The binder covers a patch of the Enterocin A immunity protein from Streptococcus parauberis that runs along the end of one helix, through a loop and into the next helix. Exposed leucines lie there among aspartates and other polar residues. All structures and binding outcomes here come from computational prediction, and none has been measured in an experiment.

Target sequence: MEKARQDIYKQITLAFNNPDTRNNSQLSSYLLAASNELIKNKNPILVAQQLNYQVDHYLALNDLQLPDSFVALKKLLSRFSD

Starting antibody Fv: VH: QVQLQQSGAELARPGASVKLSCKATGYTFTGHAIQWVKQRPGQGMEWIGAISAKNGLTRYTQKFKGKATLTADKSSSTAFMQLRSLASEDSAVYYCARPDPRGGKTFFAYWGQGTTLTVSS VL: QAVVTQESALTTSPGETVTLTCRSSTGAVTTDNYVNWVQEKPDHLFTGLIGGTSNRLPGVPARFSGSLIGDKAALTITGAQTEDEAIYFCALLYRPDWVFGGGTKLTVL

Predicted complex (target, then binder):
Amino acid sequence: MEKARQDIYKQITLAFNNPDTRNNSQLSSYLLAASNELIKNKNPILVAQQLNYQVDHYLALNDLQLPDSFVALKKLLSRFSD
Amino acid sequence: QVQLQQSGAELARPGASVKLSCKATGYTFTGHAIQWVKQRPGQGMEWIGAISAKNGLTRYTQKFKGKATLTADKSSSTAFMQLRSLASEDSAVYYCARPDPRGGKTFFAYWGQGTTLTVSS
Amino acid sequence: QAVVTQESALTTSPGETVTLTCRSSTGAVTTDNYVNWVQEKPDHLFTGLIGGTSNRLPGVPARFSGSLIGDKAALTITGAQTEDEAIYFCALLYRPDWVFGGGTKLTVL
């Protein structure tokens, strides 16, 4: 649980700190919401699942393309939704 | 000119695996995802999933999770679909397709010629 | 899972206007379904026609148009030609997954 929180928060921060993700208004808004949930001590697995749902819906309309800095986060999120 | 050239017909035994290919020419391979579709005689068409050629991210419909594995090789501009644990219901024509984002996002714009898979004992 | 339903067969004549429909089991078809229309001609020749409900792929003849009519998606062929004899599939996005209809066989006399 707490390892997952740390890993998810780290990857959110890495993605958000790059302009290619930060300048995407839709994806950056998802990251801010997920970060806030983690700070409020919400269940990190449920936060990851909700974020993954949002990103999957984004990907369906965007040719499965993500900013390069977001890809590692997406792969992490996919592991929590199995 | 966008072209998707698929591998030739396959004959396989139940329980085996097969790997189908889809070679892309006429565009930058990493610029677009590759969609995969199954067509059985009289059964219409089923979307299997898609892969990003750029980053390897995949999406599978629930029915094909565990059945299909999508991969892409940038150096050969080729997408692959592996089907495992083959059964008679896997006999079908399999297509790859590519979207065209122009004019409101046509998601099944350009199609390969199909690969016929026959599973028989 | 959602079911997408199309007429199994329609017959028209050269010069006539014909409309093919595409219905969702989950309710009204909307622009959020990003309806695609695809043509299949003999020997498994598939060609994309329409995406995003109404947007023709470049090179698709102007006689093909896509729309929403009532609760359904529609493909209208205005002034059908003999070469339009084919099977037509619609596909709907139920984000994040696509579902195809069963296809409509269009016969042009």

Residues are numbered sequentially along each chain, without an antibody numbering scheme. Binder residues are marked VH or VL.

In the starting model, target Leu61 is surrounded by VH Phe107 and VL Tyr34, Leu93 and Arg95. VH His32 and the backbone of VH Ala33 hydrogen-bond to target Asp63, while CDR-H2 lies over target Leu64 and Leu66. VH Arg59 forms a salt bridge with target Asp56, as does VH Lys54 with target Asp68. Each candidate is built on the best design so far, the parent, and compared with it.

The first candidate is VH N55Q, in CDR-H2, and predicted binding is improved. The asparagine hydrogen-bonds to the backbone of target Leu64 and rests against Val71. Glutamine keeps the Val71 contact but bonds instead to the target's Leu66 backbone and Asp68. The backbones of VH Thr30 and Gly31 also gain bonds to target Gln65, while VH Leu57 leaves target Lys74. The extra methylene probably lets the amide reach better partners where the loop meets the helix. This candidate becomes the parent.

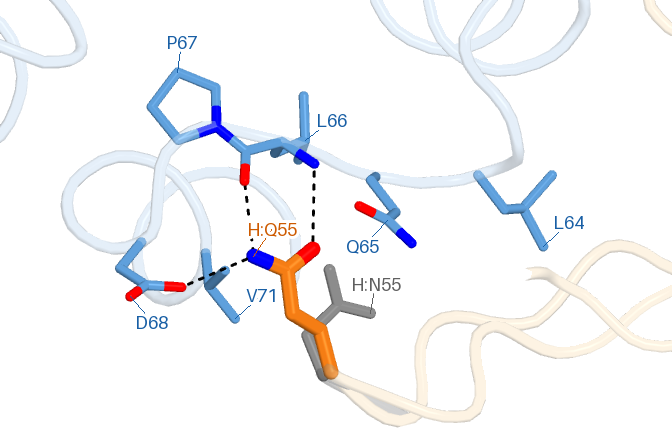
VH N55Q beside target Leu64, Leu66, Asp68 and Val71, with the old side chain in gray, the new one in orange and target residues in blue. Here and below, any dashes link polar atoms that lie close in one sampled model; the discussion ignores those that don't recur across predictions.

With VH R102K, in CDR-H3, predicted binding is unchanged. Neither side chain holds a steady contact with the target in this comparison, and the positive charge is conserved. A hydrogen bond appears between VL Arg95 and the backbone of target His57, without evident benefit. The parent stays.

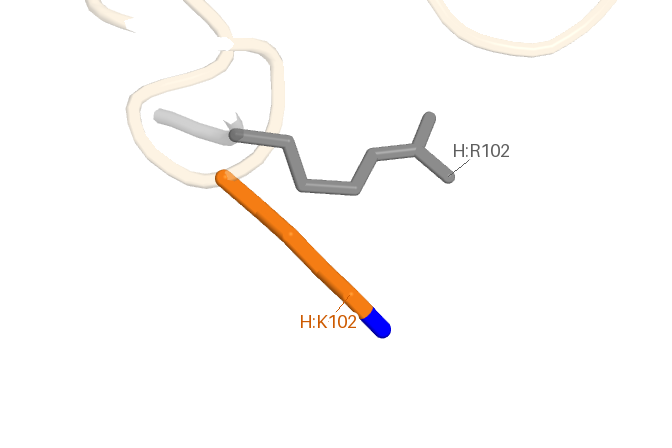
VH R102K, with no target residue near enough to be drawn.

VL R95H, in CDR-L3, leaves predicted binding unchanged. The arginine lies along target His57, Ala60 and Leu61, and its backbone bonds to His57. The shorter histidine touches and hydrogen-bonds to His57 alone, while VH Ala50 gains contact with target Leu64. The arginine's long reach seems dispensable, but the mutation is not kept.

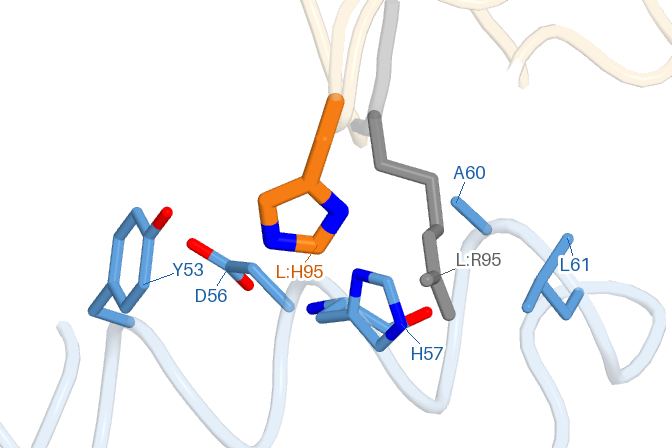
VL R95H near target Tyr53, Asp56, His57, Ala60 and Leu61.

For VH A50V, in CDR-H2, predicted binding is reduced. Alanine only grazes target Leu64, whereas valine presses against it. Added nonpolar contact would ordinarily help, so the contacts do not explain the result. A branched side chain may crowd this spot, and the alanine is retained.

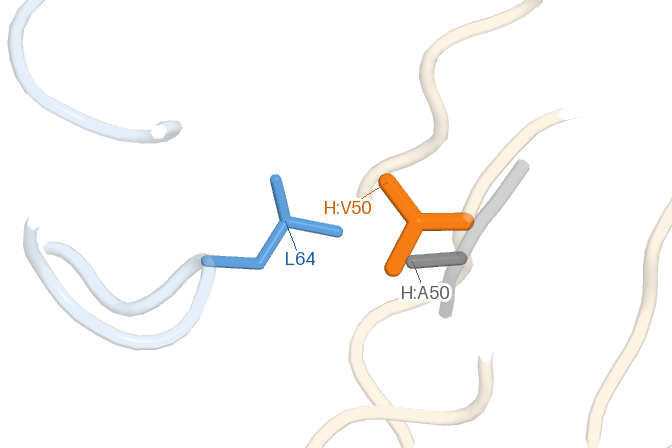
VH A50V next to target Leu64.

Next is VH H32N, in CDR-H1, with predicted binding unchanged. The histidine's hydrogen bond to target Asp63 is lost, and asparagine makes only passing contact with Asp63 and Gln65. That bond apparently contributes little, perhaps because water can replace it easily. The parent is kept.

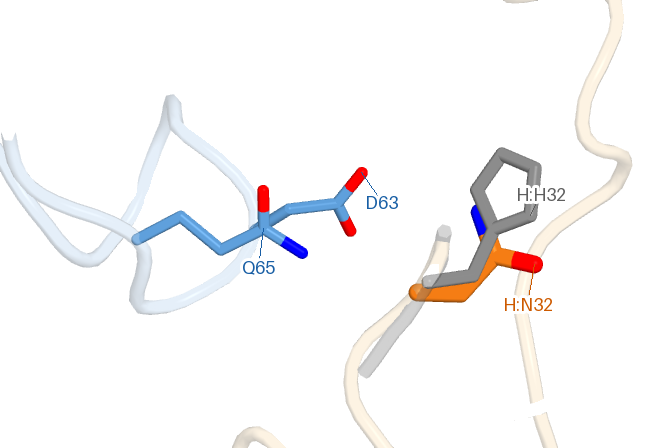
VH H32N with target Asp63 and Gln65.

At the neighbouring position, VH A33L also gives unchanged predicted binding. Leucine touches target Asp63 and Leu64 as alanine does, but the backbone bond to Asp63 disappears. So do the bonds from VH His32 to Asp63 and from VH Thr30 and Gly31 to target Gln65, while VL Arg95 gains one to the target His57 backbone. The contacts do not show what offsets these losses. The larger residue is tolerated but not carried forward.

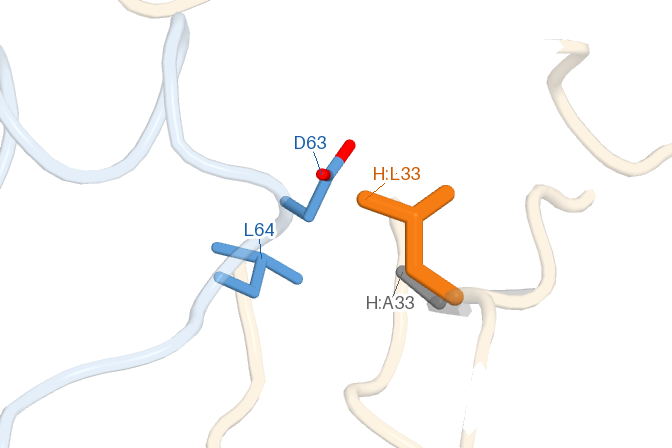
VH A33L against target Asp63 and Leu64.

When the candidate is VH A33L + K54Y, predicted binding is sharply reduced. In the parent, VH Ala33 sits against target Asp63 and Leu64, and VH Lys54 now only brushes target Gln65 and Asp68. The candidate cannot be placed on the target reliably, so its contacts cannot be read. Since A33L alone is neutral, the cause is probably the tyrosine or the pairing of two bulkier residues. Both mutations are dropped.

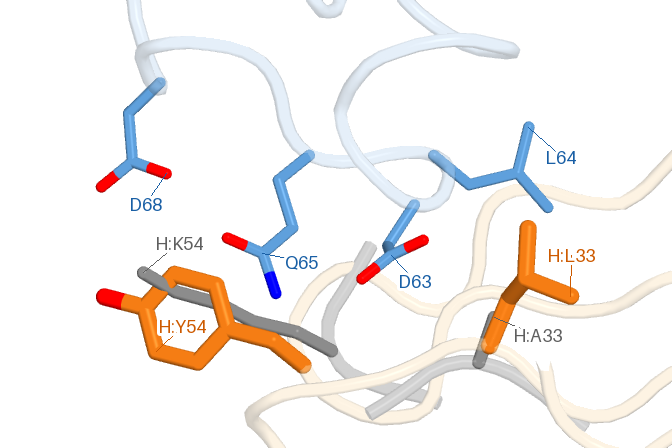
VH A33L + K54Y, with target Asp63, Leu64, Gln65 and Asp68.

VH S52E, in CDR-H2, leads to greatly reduced predicted binding. Glutamate contacts target Leu64 just as serine does, but VH Gln55 loses its bond to the target Leu66 backbone, and VH Thr30 and Gly31 lose theirs to target Gln65. A restored salt bridge between VH Lys54 and target Asp68 does not compensate. A longer, negative side chain probably fits badly against a leucine and so near target Asp63. Serine stays.

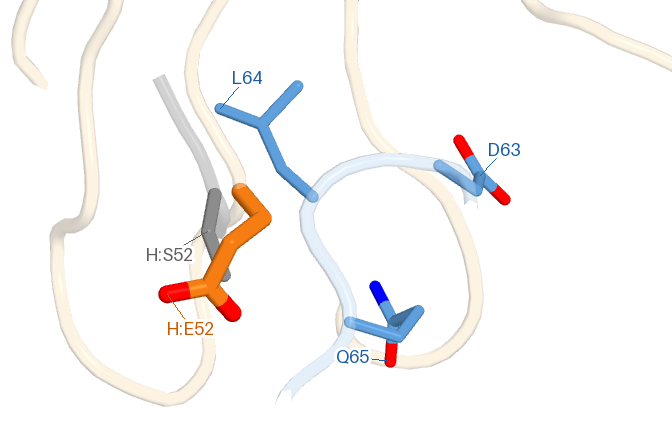
VH S52E beside target Asp63, Leu64 and Gln65.

With VH L57R, in the same loop, predicted binding is reduced. Leucine rests against target Leu66. Arginine spreads across target Leu59, Leu64 and Leu66 and bonds to the Leu64 backbone. Nearby VH residues gain contact with Leu64 and Gln65, but CDR-H1 loses hydrogen bonds to target Gln65 and Asp63. Placing a charged group among leucines may cost more than the wider contact returns. The parent is unaltered.

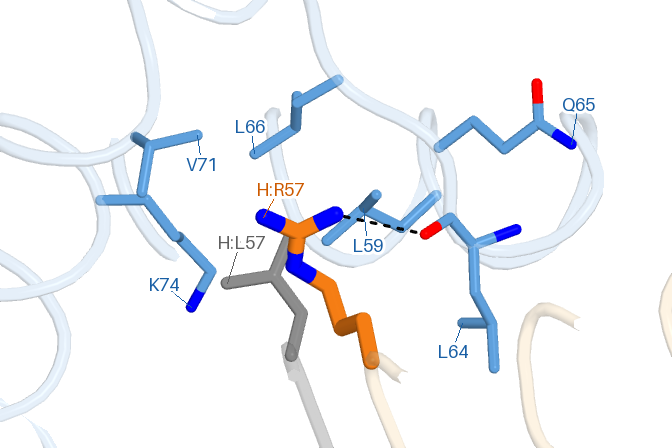
VH L57R among target Leu59, Leu64, Leu66, Val71 and Lys74.

The next candidate, VH P99S in CDR-H3, shows improved predicted binding. Proline hardly reaches target Asp63 and has no hydrogen bond donor to offer it. Serine bonds to that aspartate, and VH Pro101 settles against target Leu61 and Asp63. The bonds from VH His32 to Asp63 and from VH Gly31 to target Gln65 are lost. A small hydroxyl suits the carboxylate, and removing the proline ring may also let the loop sit closer. This is the new parent, carrying VH N55Q + P99S.

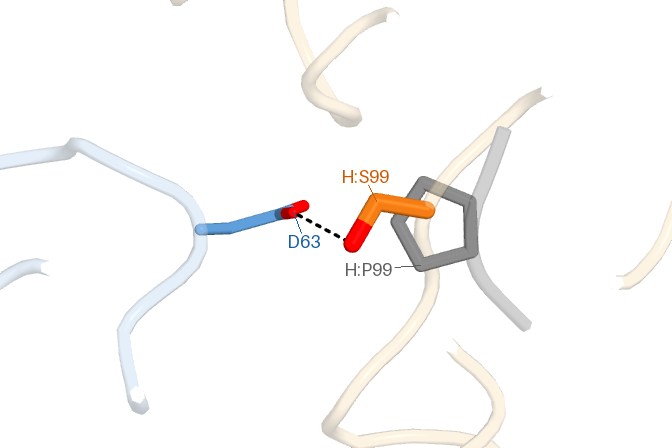
VH P99S beside target Asp63.

For VH F107W + VL Y34F, in CDR-H3 and CDR-L1, predicted binding is unchanged. VH Phe107 only skims target Ala60 and Leu61 in this parent, whereas tryptophan lies against Leu61 and bonds to the Ala60 backbone. VL position 34 keeps its Leu61 contact without the hydroxyl. Meanwhile, VH Pro101 loses contact with Leu61 and VH Thr30 loses its bond to target Gln65. Gains and losses may cancel, though the two mutations cannot be separated. Neither is kept.

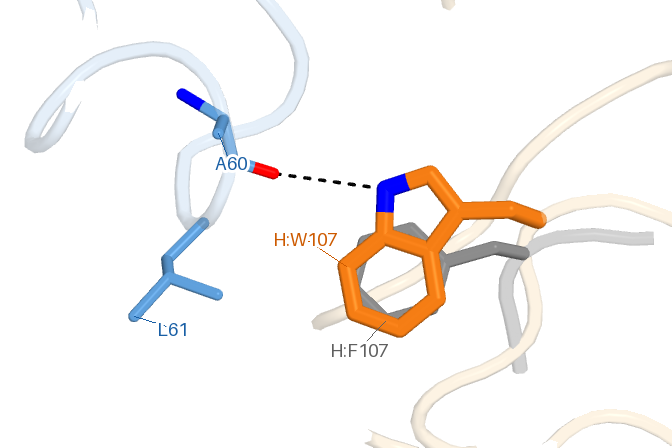
VH F107W, one mutation of the pair, with target Ala60 and Leu61.

VH K54L + VL P96A changes CDR-H2 and CDR-L3 together, and predicted binding is improved. Leucine rests against target Gln65, which the lysine scarcely reaches. Alanine sits against target Asp56, where the proline is only loosely in contact. VH Leu57 and Arg59 close in on target Leu64, and VH Pro101 reaches target Asn62. VH Ser52 loses a bond to the Leu64 backbone, and VL Arg95 leaves target Leu61. A snugger overall fit is a plausible reason, but neither mutation can be credited alone. Both join the parent.

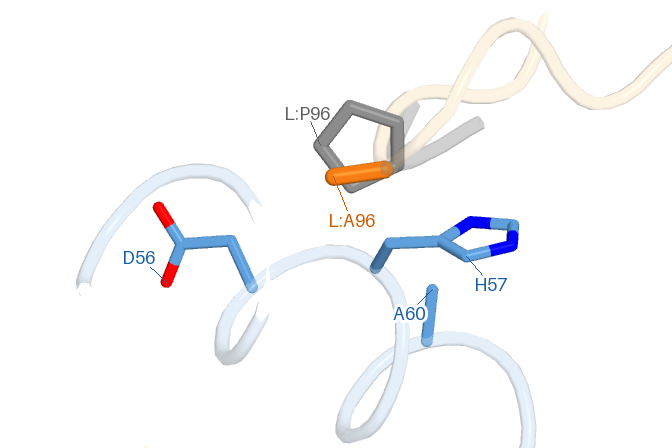
VL P96A, one mutation of the pair, near target Asp56, His57 and Ala60.

With VL R95L, predicted binding remains unchanged. Leucine preserves the arginine's contacts with target Tyr53 and His57, along with the bond from its own backbone to His57. Only the bond to the Tyr53 backbone goes. Together with the histidine result, this suggests that the position needs to lie against His57 but does not need a positive charge. Arginine is retained.

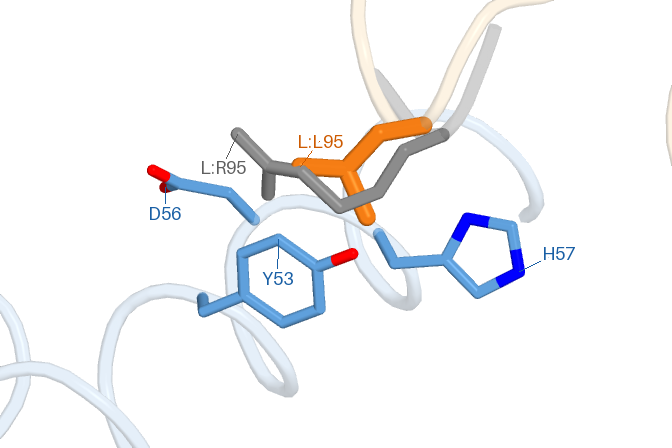
VL R95L beside target Tyr53, Asp56 and His57.

VH T58F, in CDR-H2, likewise leaves predicted binding unchanged. Both side chains are only marginally in touch with target Leu64, so the ring appears to find little surface to cover. VH Gly31 regains its bond to target Gln65, and VH Arg59 loses contact with Leu64. The parent stands.

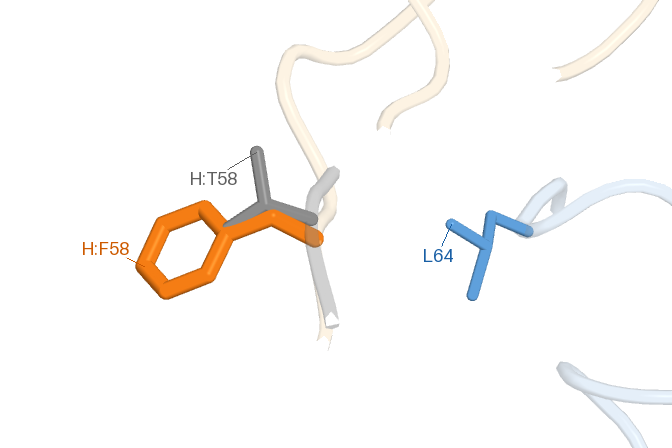
VH T58F near target Leu64.

For VH L57T, predicted binding is reduced. Leucine now spans target Leu64 and Leu66. The shorter threonine keeps Leu64 and bonds to its backbone, but no longer reaches Leu66. VH Gln55 shifts toward target Gln65 and loses target Asp68 and Val71, and VH Thr30 loses its bond to Gln65. A new salt bridge from VL Arg95 to target Asp56 does not make up the difference. Arginine and threonine both add a hydrogen bond here and both fare worse, suggesting that this spot prefers a nonpolar side chain. Leucine stays.

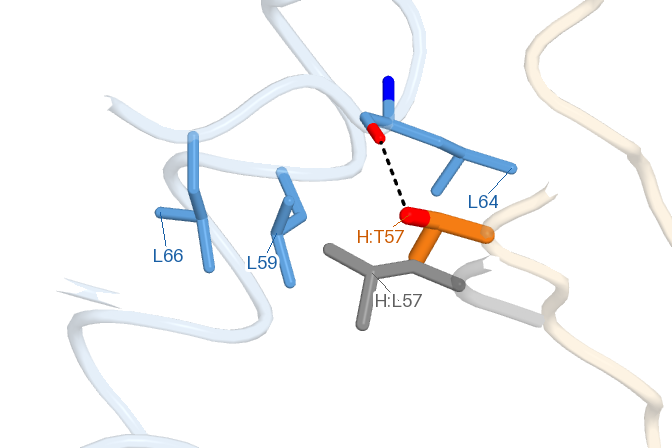
VH L57T with target Leu59, Leu64 and Leu66.

With VH S52W + F107E, predicted binding is strongly reduced. Tryptophan trades the serine's contact with target Leu64 for contact with target Leu59 and a bond to its backbone. Glutamate largely gives up the phenylalanine's contact with target Leu61. VH His32 regains target Asp63, but VH Ala33 loses its close fit against that residue, VH Gln55 loses target Asp68 and VH Leu57 loses Leu64. Bulk at position 52 and charge beside Leu61 are both plausible causes, and this pair cannot distinguish them. Neither is carried forward.

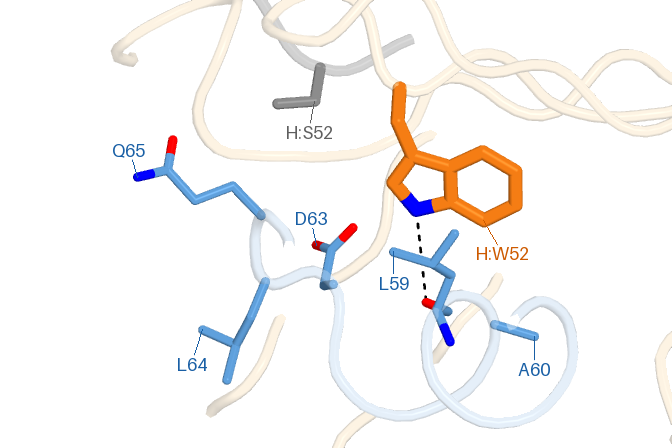
VH S52W, one mutation of the pair, among target Leu59, Ala60, Asp63, Leu64 and Gln65.

The best design overall is VH K54L + N55Q + P99S + VL P96A. Its predicted binding is greatly improved over the start, and its interface is modelled with confidence.

Final design: VH: QVQLQQSGAELARPGASVKLSCKATGYTFTGHAIQWVKQRPGQGMEWIGAISALQGLTRYTQKFKGKATLTADKSSSTAFMQLRSLASEDSAVYYCARSDPRGGKTFFAYWGQGTTLTVSS VL: QAVVTQESALTTSPGETVTLTCRSSTGAVTTDNYVNWVQEKPDHLFTGLIGGTSNRLPGVPARFSGSLIGDKAALTITGAQTEDEAIYFCALLYRADWVFGGGTKLTVL

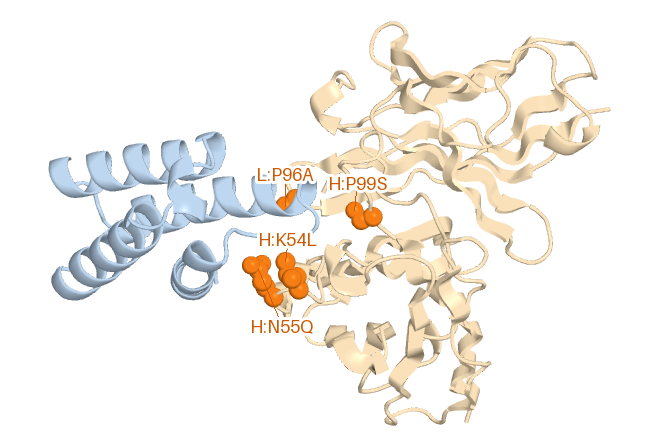
The whole final complex, with the target in pale blue, the binder in pale orange and side chains that differ from the start as orange spheres.

Against this target, the predictions favor nonpolar cover for the exposed leucines and well-placed polar partners for the aspartates. Target Leu61 is enclosed by VH Pro101 and Phe107 and by VL Tyr34 and Leu93. Target Leu64 and Leu66 are best served by leucine at VH 57, with small residues at VH 50 and 52 beside Leu64. Target Asp63 takes hydrogen bonds from serine at VH 99 and the VH Ala33 backbone, and in the final model also forms a salt bridge with VH Arg102. Glutamine at VH 55 links the target's Leu66 backbone and Asp68, and VH Arg59 pairs with target Asp56. Leucine at VH 54 and alanine at VL 96, against target Gln65 and Asp56, are favored as a pair.

VL 95 and VH 32, 33, 58 and 102 tolerate the single substitutions tried. The predictions argue against valine at VH 50, glutamate at VH 52 and polar or charged replacements at VH 57, and also against the combinations VH A33L + K54Y and VH S52W + F107E. Extra contacts are not enough in themselves, since several candidates gain them while predicted binding is reduced.